A nanobody against a strand and loop surface of RPABC3

A protein surface that mixes small nonpolar patches with charged side chains and exposed backbone poses two problems at once. A binder has to cover the nonpolar parts, and it has to offer new partners to the polar groups that it takes out of water. This site lies on an asterid RPABC3, a subunit shared by DNA-directed RNA polymerases I, II and III, and the binder is a nanobody. All structures and binding outcomes here are computed predictions, not laboratory measurements.

Target sequence: MAQLYFDDVIKVHEIDDKKYDKVSRIKAQSEELDMSLVLDVNTEIYPICVKDRFRMVLSKSLYPDGSAVTELNPQDQKKSLADKFEYVMHGLLYKMSEDTSGRDPSAEVYISFGGLQMMLKGNPTKIGKYNVDEKLFLLMRRL

Starting nanobody: DVQLVESGGGLVQPGGSLRLSCAASESISRFFAMAWYRQGPGEQRELVAVIYSSGSTSYADSVKGRFTISRDNAKNMVYLLMSNLRPEDTAVYYCNRPDDDPWGQGTQVTVSS

Numbering runs sequentially along each chain, without an antibody scheme. At the start, the binder's CDR1 lays Phe32 against a target strand, CDR2 gathers around target Glu98, and CDR3 follows the helix and loop from target Thr125 to Asn131. Each candidate is made from the best design so far, called the parent, and every swap is in the binder.

The first candidate changes Ala33 to Leu in CDR1 and Tyr52 to Phe in CDR2. Ala33 only grazes target Gly128, while Tyr52 rests against target Glu98, Thr100 and Pro124. The modelled interface improves, and both swaps are kept. Leu33 reaches target Pro124, and Phe52 retains the tyrosine's partners. Elsewhere, binder Ser58 meets target Pro105 and binder Asp61 pairs with target Arg103, while CDR1 gives up backbone hydrogen bonds. Better nonpolar cover of Pro124 is a plausible gain, though neither swap is tested alone.

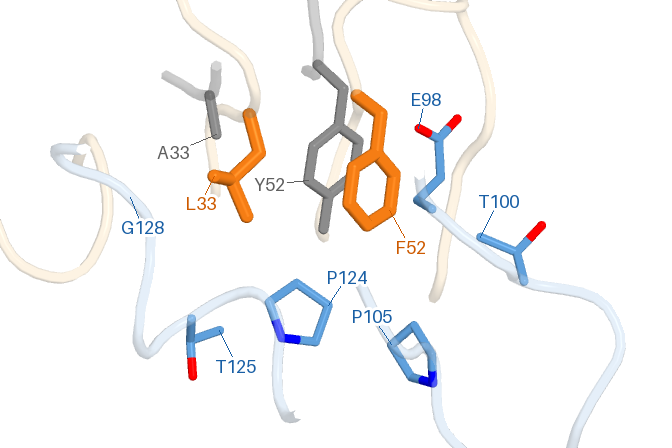
Ala33 to Leu and Tyr52 to Phe near target Glu98, Thr100 and Pro124, with old side chains gray, new ones orange and target residues blue. These views use one predicted model apiece and draw its polar contacts as dashes; the text counts only contacts that most of the models share.

In CDR3, the next candidate changes Pro98 to Asp and Asp101 to Tyr. Pro98 touches target Thr125 and shares a backbone hydrogen bond with target Gly128; Asp101 has no lasting contact. The result is a better predicted binder and becomes the parent. Asp98 lies along target Thr125, Gly128 and Lys129, hydrogen bonding to the backbone of the latter two, and binder Asp99 gains a salt bridge to target Lys126. A short carboxylate probably suits exposed backbone flanked by lysines. Tyr101 finds no steady partner, but an indirect contribution remains possible.

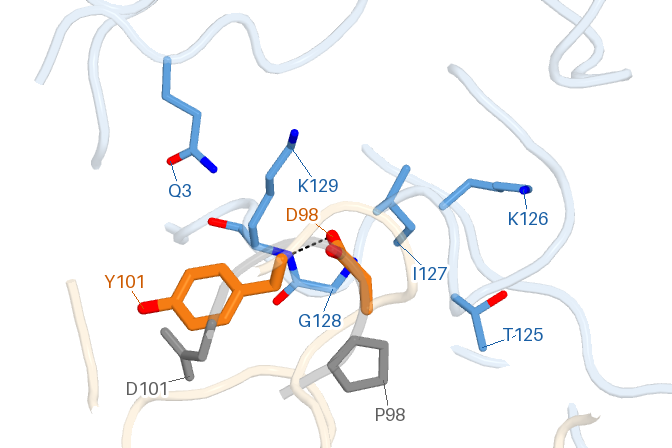
Pro98 to Asp and Asp101 to Tyr, with target Gln3 and Thr125 through Lys129.

Leu33 to Ala is then paired with Asp98 to Asn. The leucine covers target Pro124 and Gly128, and the aspartate bonds to the loop backbone. Together the swaps are predicted to impair binding severely. Ala33 has no stable contact, and Asn98 shifts to target Lys126 and the backbone of Ile127 and Gly128. Lost bulk and lost charge could each be responsible.

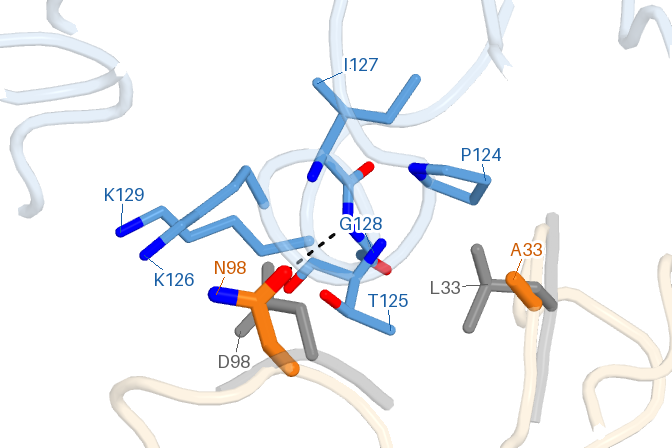
Leu33 to Ala and Asp98 to Asn beside target Pro124 through Lys129.

Another candidate changes Phe32 to Tyr and Tyr101 to Phe. Phe32 sits against target Met96, Ser97, Glu98 and Ala107, whereas Tyr101 has no regular partner. This is a poorer predicted binder. Tyr32 makes hydrogen bonds to the target strand but leaves Ala107, and binder Asp98 loses its bond to target Gly128. The new bonds may not repay the cost of bringing a hydroxyl into a partly nonpolar patch.

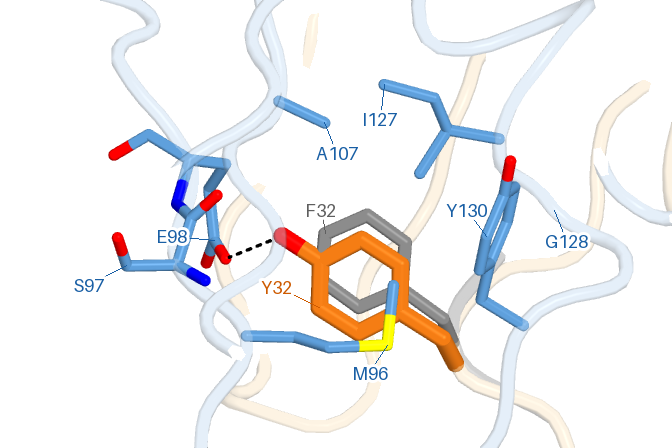
Phe32 to Tyr among target Met96, Ser97, Glu98 and Ala107.

Arg97 to Leu comes with Tyr101 to Leu. Unlike Tyr101, Arg97 is closely engaged, lying against target Lys129 and hydrogen bonding to target Asn131 and the backbone of Gly128 and Lys129. Predicted binding is essentially unchanged, and the parent stays. Leu97 presses on target Gly128 and Lys129, while Leu101 brushes target Ala2 and Lys129. Nonpolar contact may compensate for the arginine's lost hydrogen bonds.

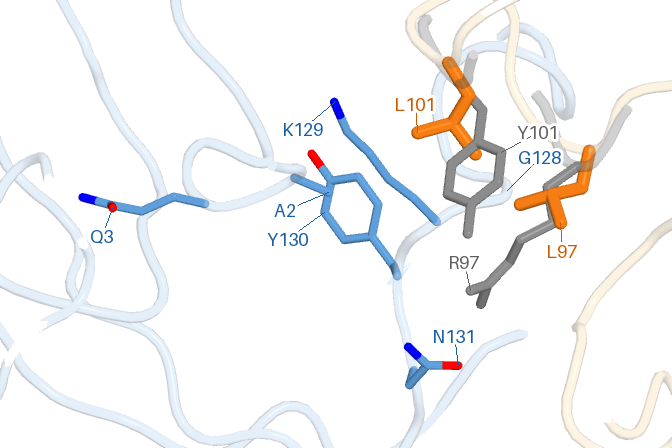
Arg97 to Leu and Tyr101 to Leu, with target Ala2, Gly128, Lys129 and Asn131.

The following candidate changes Arg97 to His and Asp98 to Trp, replacing two residues that bond to the backbone of target Gly128 and Lys129. The modelled interface deteriorates. His97 hardly reaches Gly128, Trp98 lies on the loop without hydrogen bonds, and the salt bridge from binder Asp100 to target Lys129 disappears. These rings appear to leave the loop's polar groups without adequate partners.

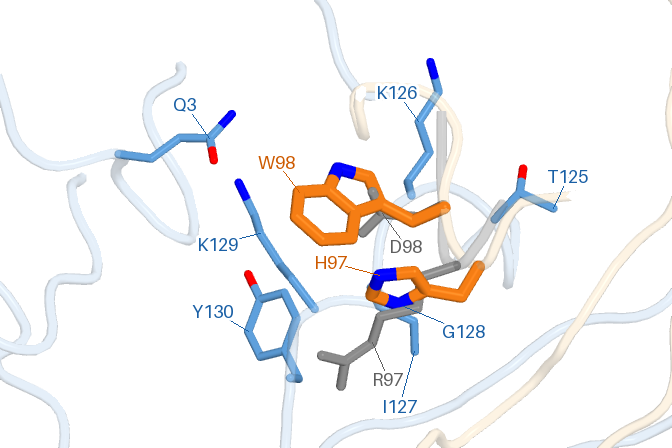
Arg97 to His and Asp98 to Trp along target Thr125 through Tyr130.

Leu33 to Ala is next combined with Ser58 to Asp. In the parent, Leu33 contacts target Pro124 and Gly128, and Ser58 in CDR2 contacts target Pro105. The candidate is a far poorer predicted binder. It has no reliable placement on the target, so contacts cannot explain the result. Both returns to Ala33 accompany large losses, which suggests that the leucine matters, although each comes with a second swap.

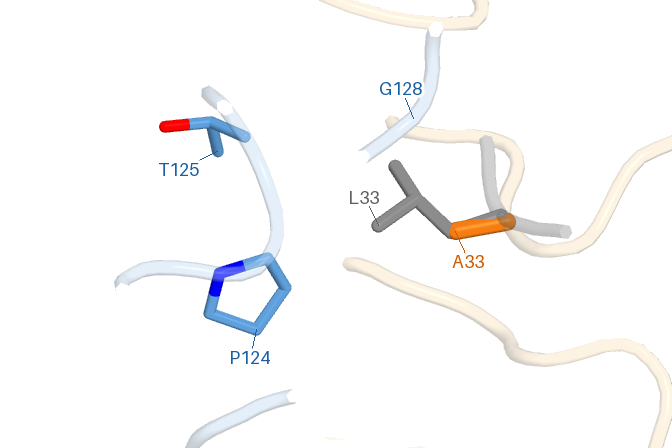
Leu33 to Ala near target Pro124, Thr125 and Gly128.

Ser54 to Ala and Arg97 to Lys are tried together. Ser54 in CDR2 hydrogen bonds to target Glu98, and Arg97 bonds to the target loop and its Asn131. These swaps are predicted to impair binding. Ala54 only skims Glu98, and Lys97 keeps just the bond to target Gly128, a bond that binder Asp98 now loses. The missing hydroxyl may be costly, and lysine seems to preserve arginine's charge without reproducing its bonding or packing.

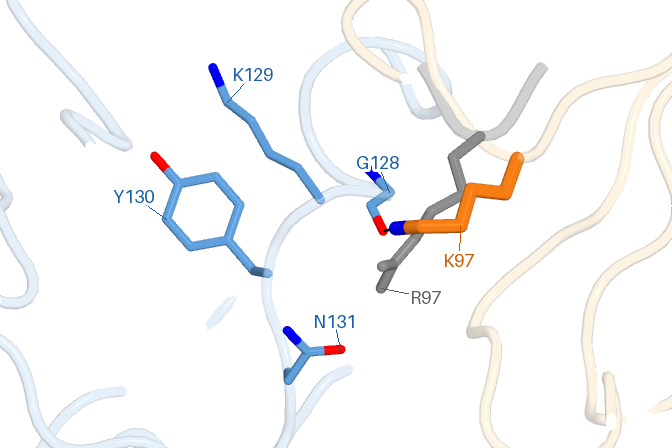
Arg97 to Lys beside target Gly128, Lys129 and Asn131.

Within CDR2, a candidate changes Phe52 to Leu and Ser58 to Ile. The ring spans target Glu98, Thr100 and Pro124, and the serine touches target Pro105. The modelled interface deteriorates sharply, leaving no trustworthy bound arrangement. Leucine may be unable to replace a flat ring, or isoleucine may crowd its neighbors, but there are no dependable contacts to decide between these readings.

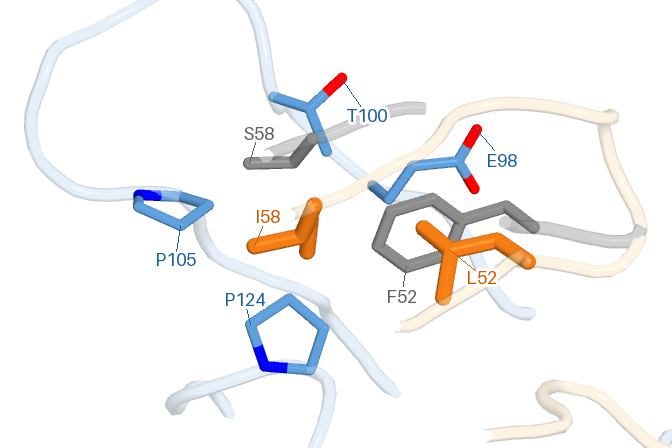
Phe52 to Leu and Ser58 to Ile, with target Glu98, Thr100, Pro105 and Pro124.

Phe32 to Leu is accompanied by Asp100 to Gln. Phe32 covers target Met96 through Glu98 and Ala107, while Asp100 forms a salt bridge with target Lys129. A much poorer predicted binder results. Leu32 reaches only Met96, and Gln100 holds Lys129 by a hydrogen bond. New CDR3 contacts with target Lys126 and Tyr130 apparently cannot offset the smaller nonpolar footprint, the lost charge pair, or both.

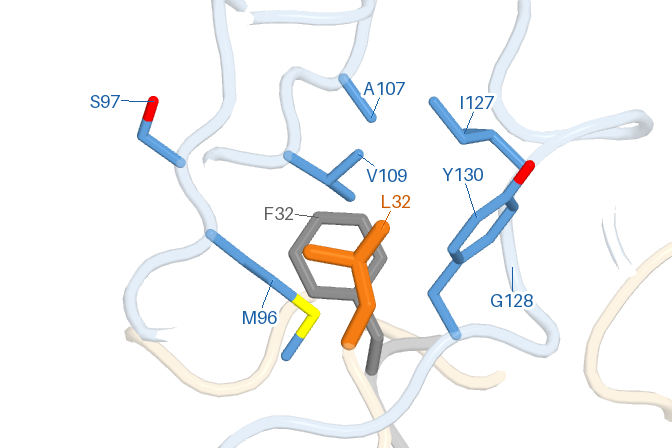
Phe32 to Leu among target Met96, Ser97, Ala107 and Ile127.

The next swaps are Phe52 to Tyr and Ser54 to Glu. Both old residues meet target Glu98, the ring by packing and the serine by a hydrogen bond. The pair is predicted to impair binding greatly, and the complex cannot be modelled with confidence. Since the starting design accommodates Tyr52, the likelier cause is repulsion between the new Glu54 and target Glu98.

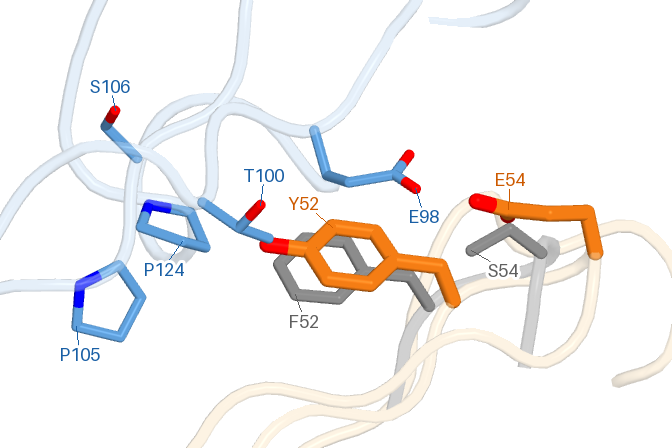
Phe52 to Tyr and Ser54 to Glu near target Glu98, Thr100 and Pro124.

Another candidate changes Phe52 to Ala and Asp98 to Glu. Phe52 bridges the target strand and Pro124, and Asp98 bonds to the backbone of target Gly128 and Lys129. It is a far poorer predicted binder, with no well-defined position on the target. Removing the ring could leave a gap, and a longer acid could overshoot the backbone, but both explanations are conjecture.

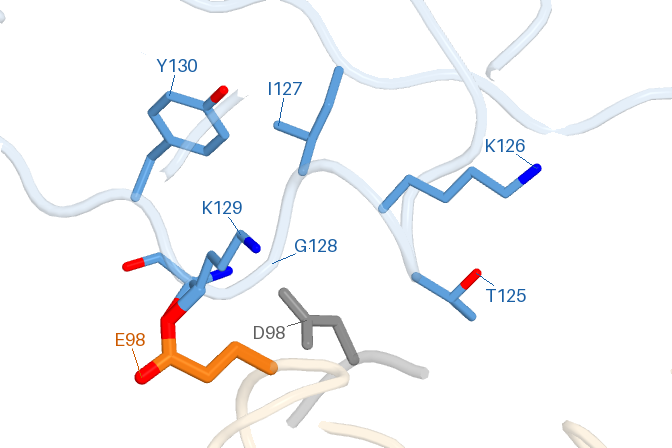
Asp98 to Glu beside target Thr125 through Tyr130.

Phe32 to Ile and Arg97 to Ser alter the ring on the target's Met96 patch and the side chain that reaches target Gly128, Lys129 and Asn131. The modelled interface deteriorates severely, and the nanobody's placement becomes uncertain. Both replacements are smaller, so lost coverage is a reasonable guess, though no reliable contacts confirm it.

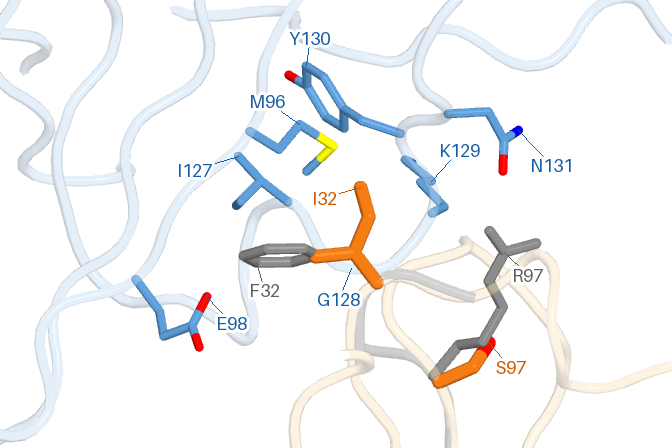
Phe32 to Ile and Arg97 to Ser, laid onto the parent's pose, with target Met96, Glu98, Lys129 and Asn131.

Two lysines enter with Ser58 to Lys and Asp99 to Lys. Ser58 touches target Pro105, while Asp99 holds target Thr125 through the backbone and pairs with target Lys126. This candidate is a poorer predicted binder. Lys58 adds hydrogen bonds to the backbone of target Thr100, Gly102 and Arg103, and Lys99 keeps Thr125 but loses Lys126. Reversing the charge near that target lysine probably outweighs the added contacts.

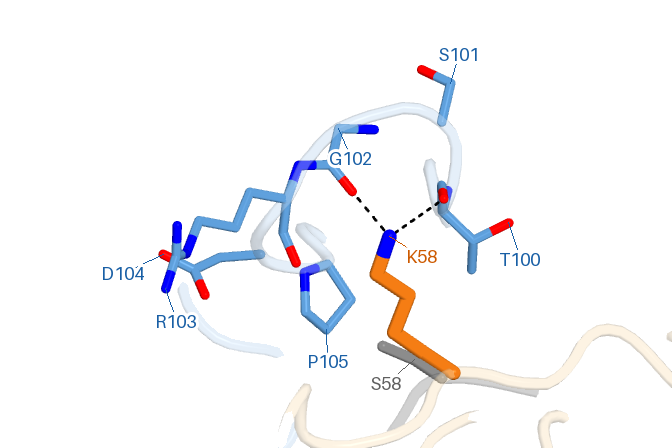
Ser58 to Lys along target Thr100 through Pro105.

Phe52 to Tyr is now paired with Ser58 to Thr. The phenylalanine lies on target Glu98, Thr100 and Pro124, and the serine on target Pro105. The modelled interface improves, making this candidate the parent. Tyr52 keeps the same partners, while Thr58 touches target Thr100 as well as Pro105. Threonine's extra methyl group may fill a small space, although the tyrosine could share the credit. The result also strengthens the suspicion that Glu54 explains the earlier loss alongside Tyr52.

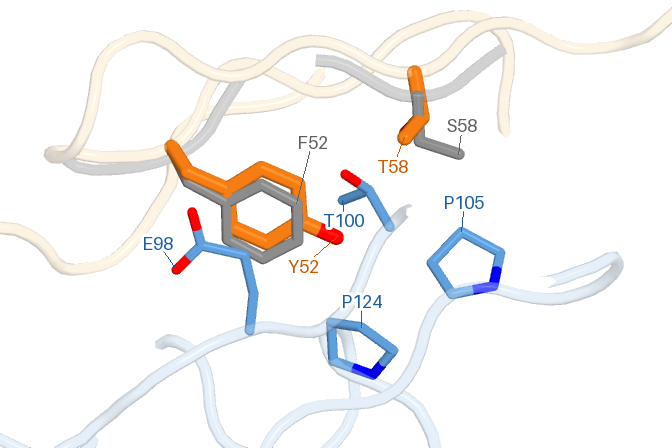
Phe52 to Tyr and Ser58 to Thr, with target Glu98, Thr100, Pro105 and Pro124.

On this parent, a candidate changes Ser56 to Asp and Asp100 to Glu. Ser56 in CDR2 hydrogen bonds to target Glu98, and Asp100 pairs with target Lys129. The swaps are predicted to impair binding. Glu100 preserves the salt bridge, though neighboring CDR3 residues lose some contact. Asp56 puts a negative charge beside Glu98 in place of a hydrogen bond, which seems the more likely liability.

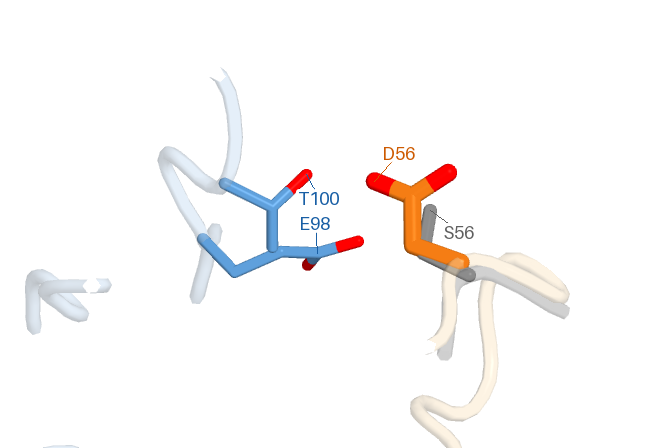
Ser56 to Asp near target Glu98 and Thr100.

Thr58 to Ser is combined with Asp98 to Arg. Thr58 rests on target Thr100 and Pro105, and Asp98 bonds to the backbone of target Gly128 and Lys129. The outcome is a much poorer predicted binder. Ser58 makes only glancing contact, Arg98 loses the backbone bonds and brings its positive charge near target Lys129, and binder Arg97 lets go of that lysine. Because earlier parents tolerate Ser58, the arginine probably accounts for most of the loss.

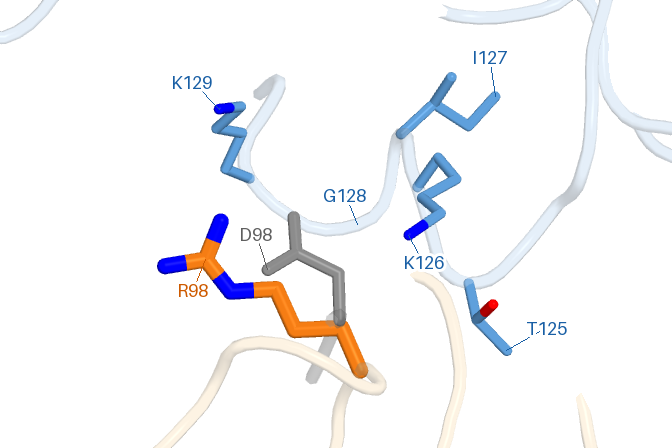
Asp98 to Arg beside target Thr125, Lys126, Gly128 and Lys129.

The best design overall carries Ala33 to Leu, Ser58 to Thr, Pro98 to Asp and Asp101 to Tyr, with position 52 back at its original tyrosine. It is a far better predicted binder than the starting nanobody, and its interface is modelled with confidence.

Final nanobody: DVQLVESGGGLVQPGGSLRLSCAASESISRFFLMAWYRQGPGEQRELVAVIYSSGSTTYADSVKGRFTISRDNAKNMVYLLMSNLRPEDTAVYYCNRDDDYPWGQGTQVTVSS

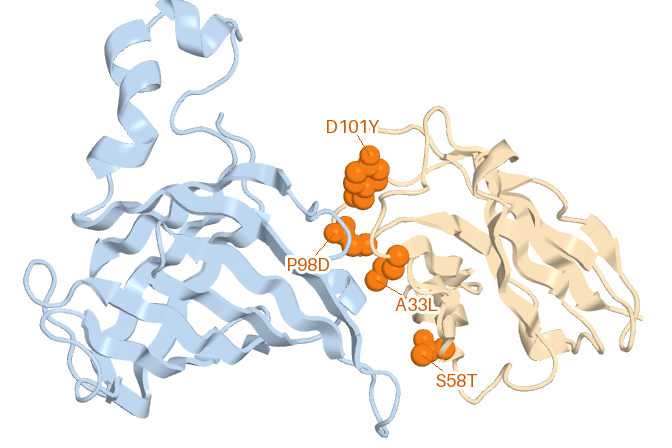
The whole final complex, with the target pale blue, the binder pale orange and side chains that differ from the start as orange spheres.

For the nonpolar parts of this site, the predictions favor phenylalanine at binder position 32, over target Met96 and Ala107, and leucine at 33 with an aromatic ring at 52, both against target Pro124. Tyrosine and phenylalanine each serve at 52, and threonine at 58 extends the cover to target Thr100 and Pro105. Candidates with smaller side chains at 32, 33 or 52 fare much worse, and those with tyrosine at 32 or lysine at 58 lose ground despite extra hydrogen bonds.

For the polar parts, the predictions favor serines at binder positions 54 and 56, where acids next to target Glu98 are best avoided. In CDR3 they favor aspartate at 98 for the loop backbone and acids at 99 and 100 for target Lys126 and Lys129, and they disfavor positive charge at 98 or 99. Binder Arg97 both bonds to and packs against the loop, although leucine appears tolerated there, and position 101 has no clear role. Because the swaps come in pairs, these preferences are inferences, but together they describe a binder with broad rings on the nonpolar patches, small hydroxyls around the glutamate and short acids along the lysine-bearing helix and loop.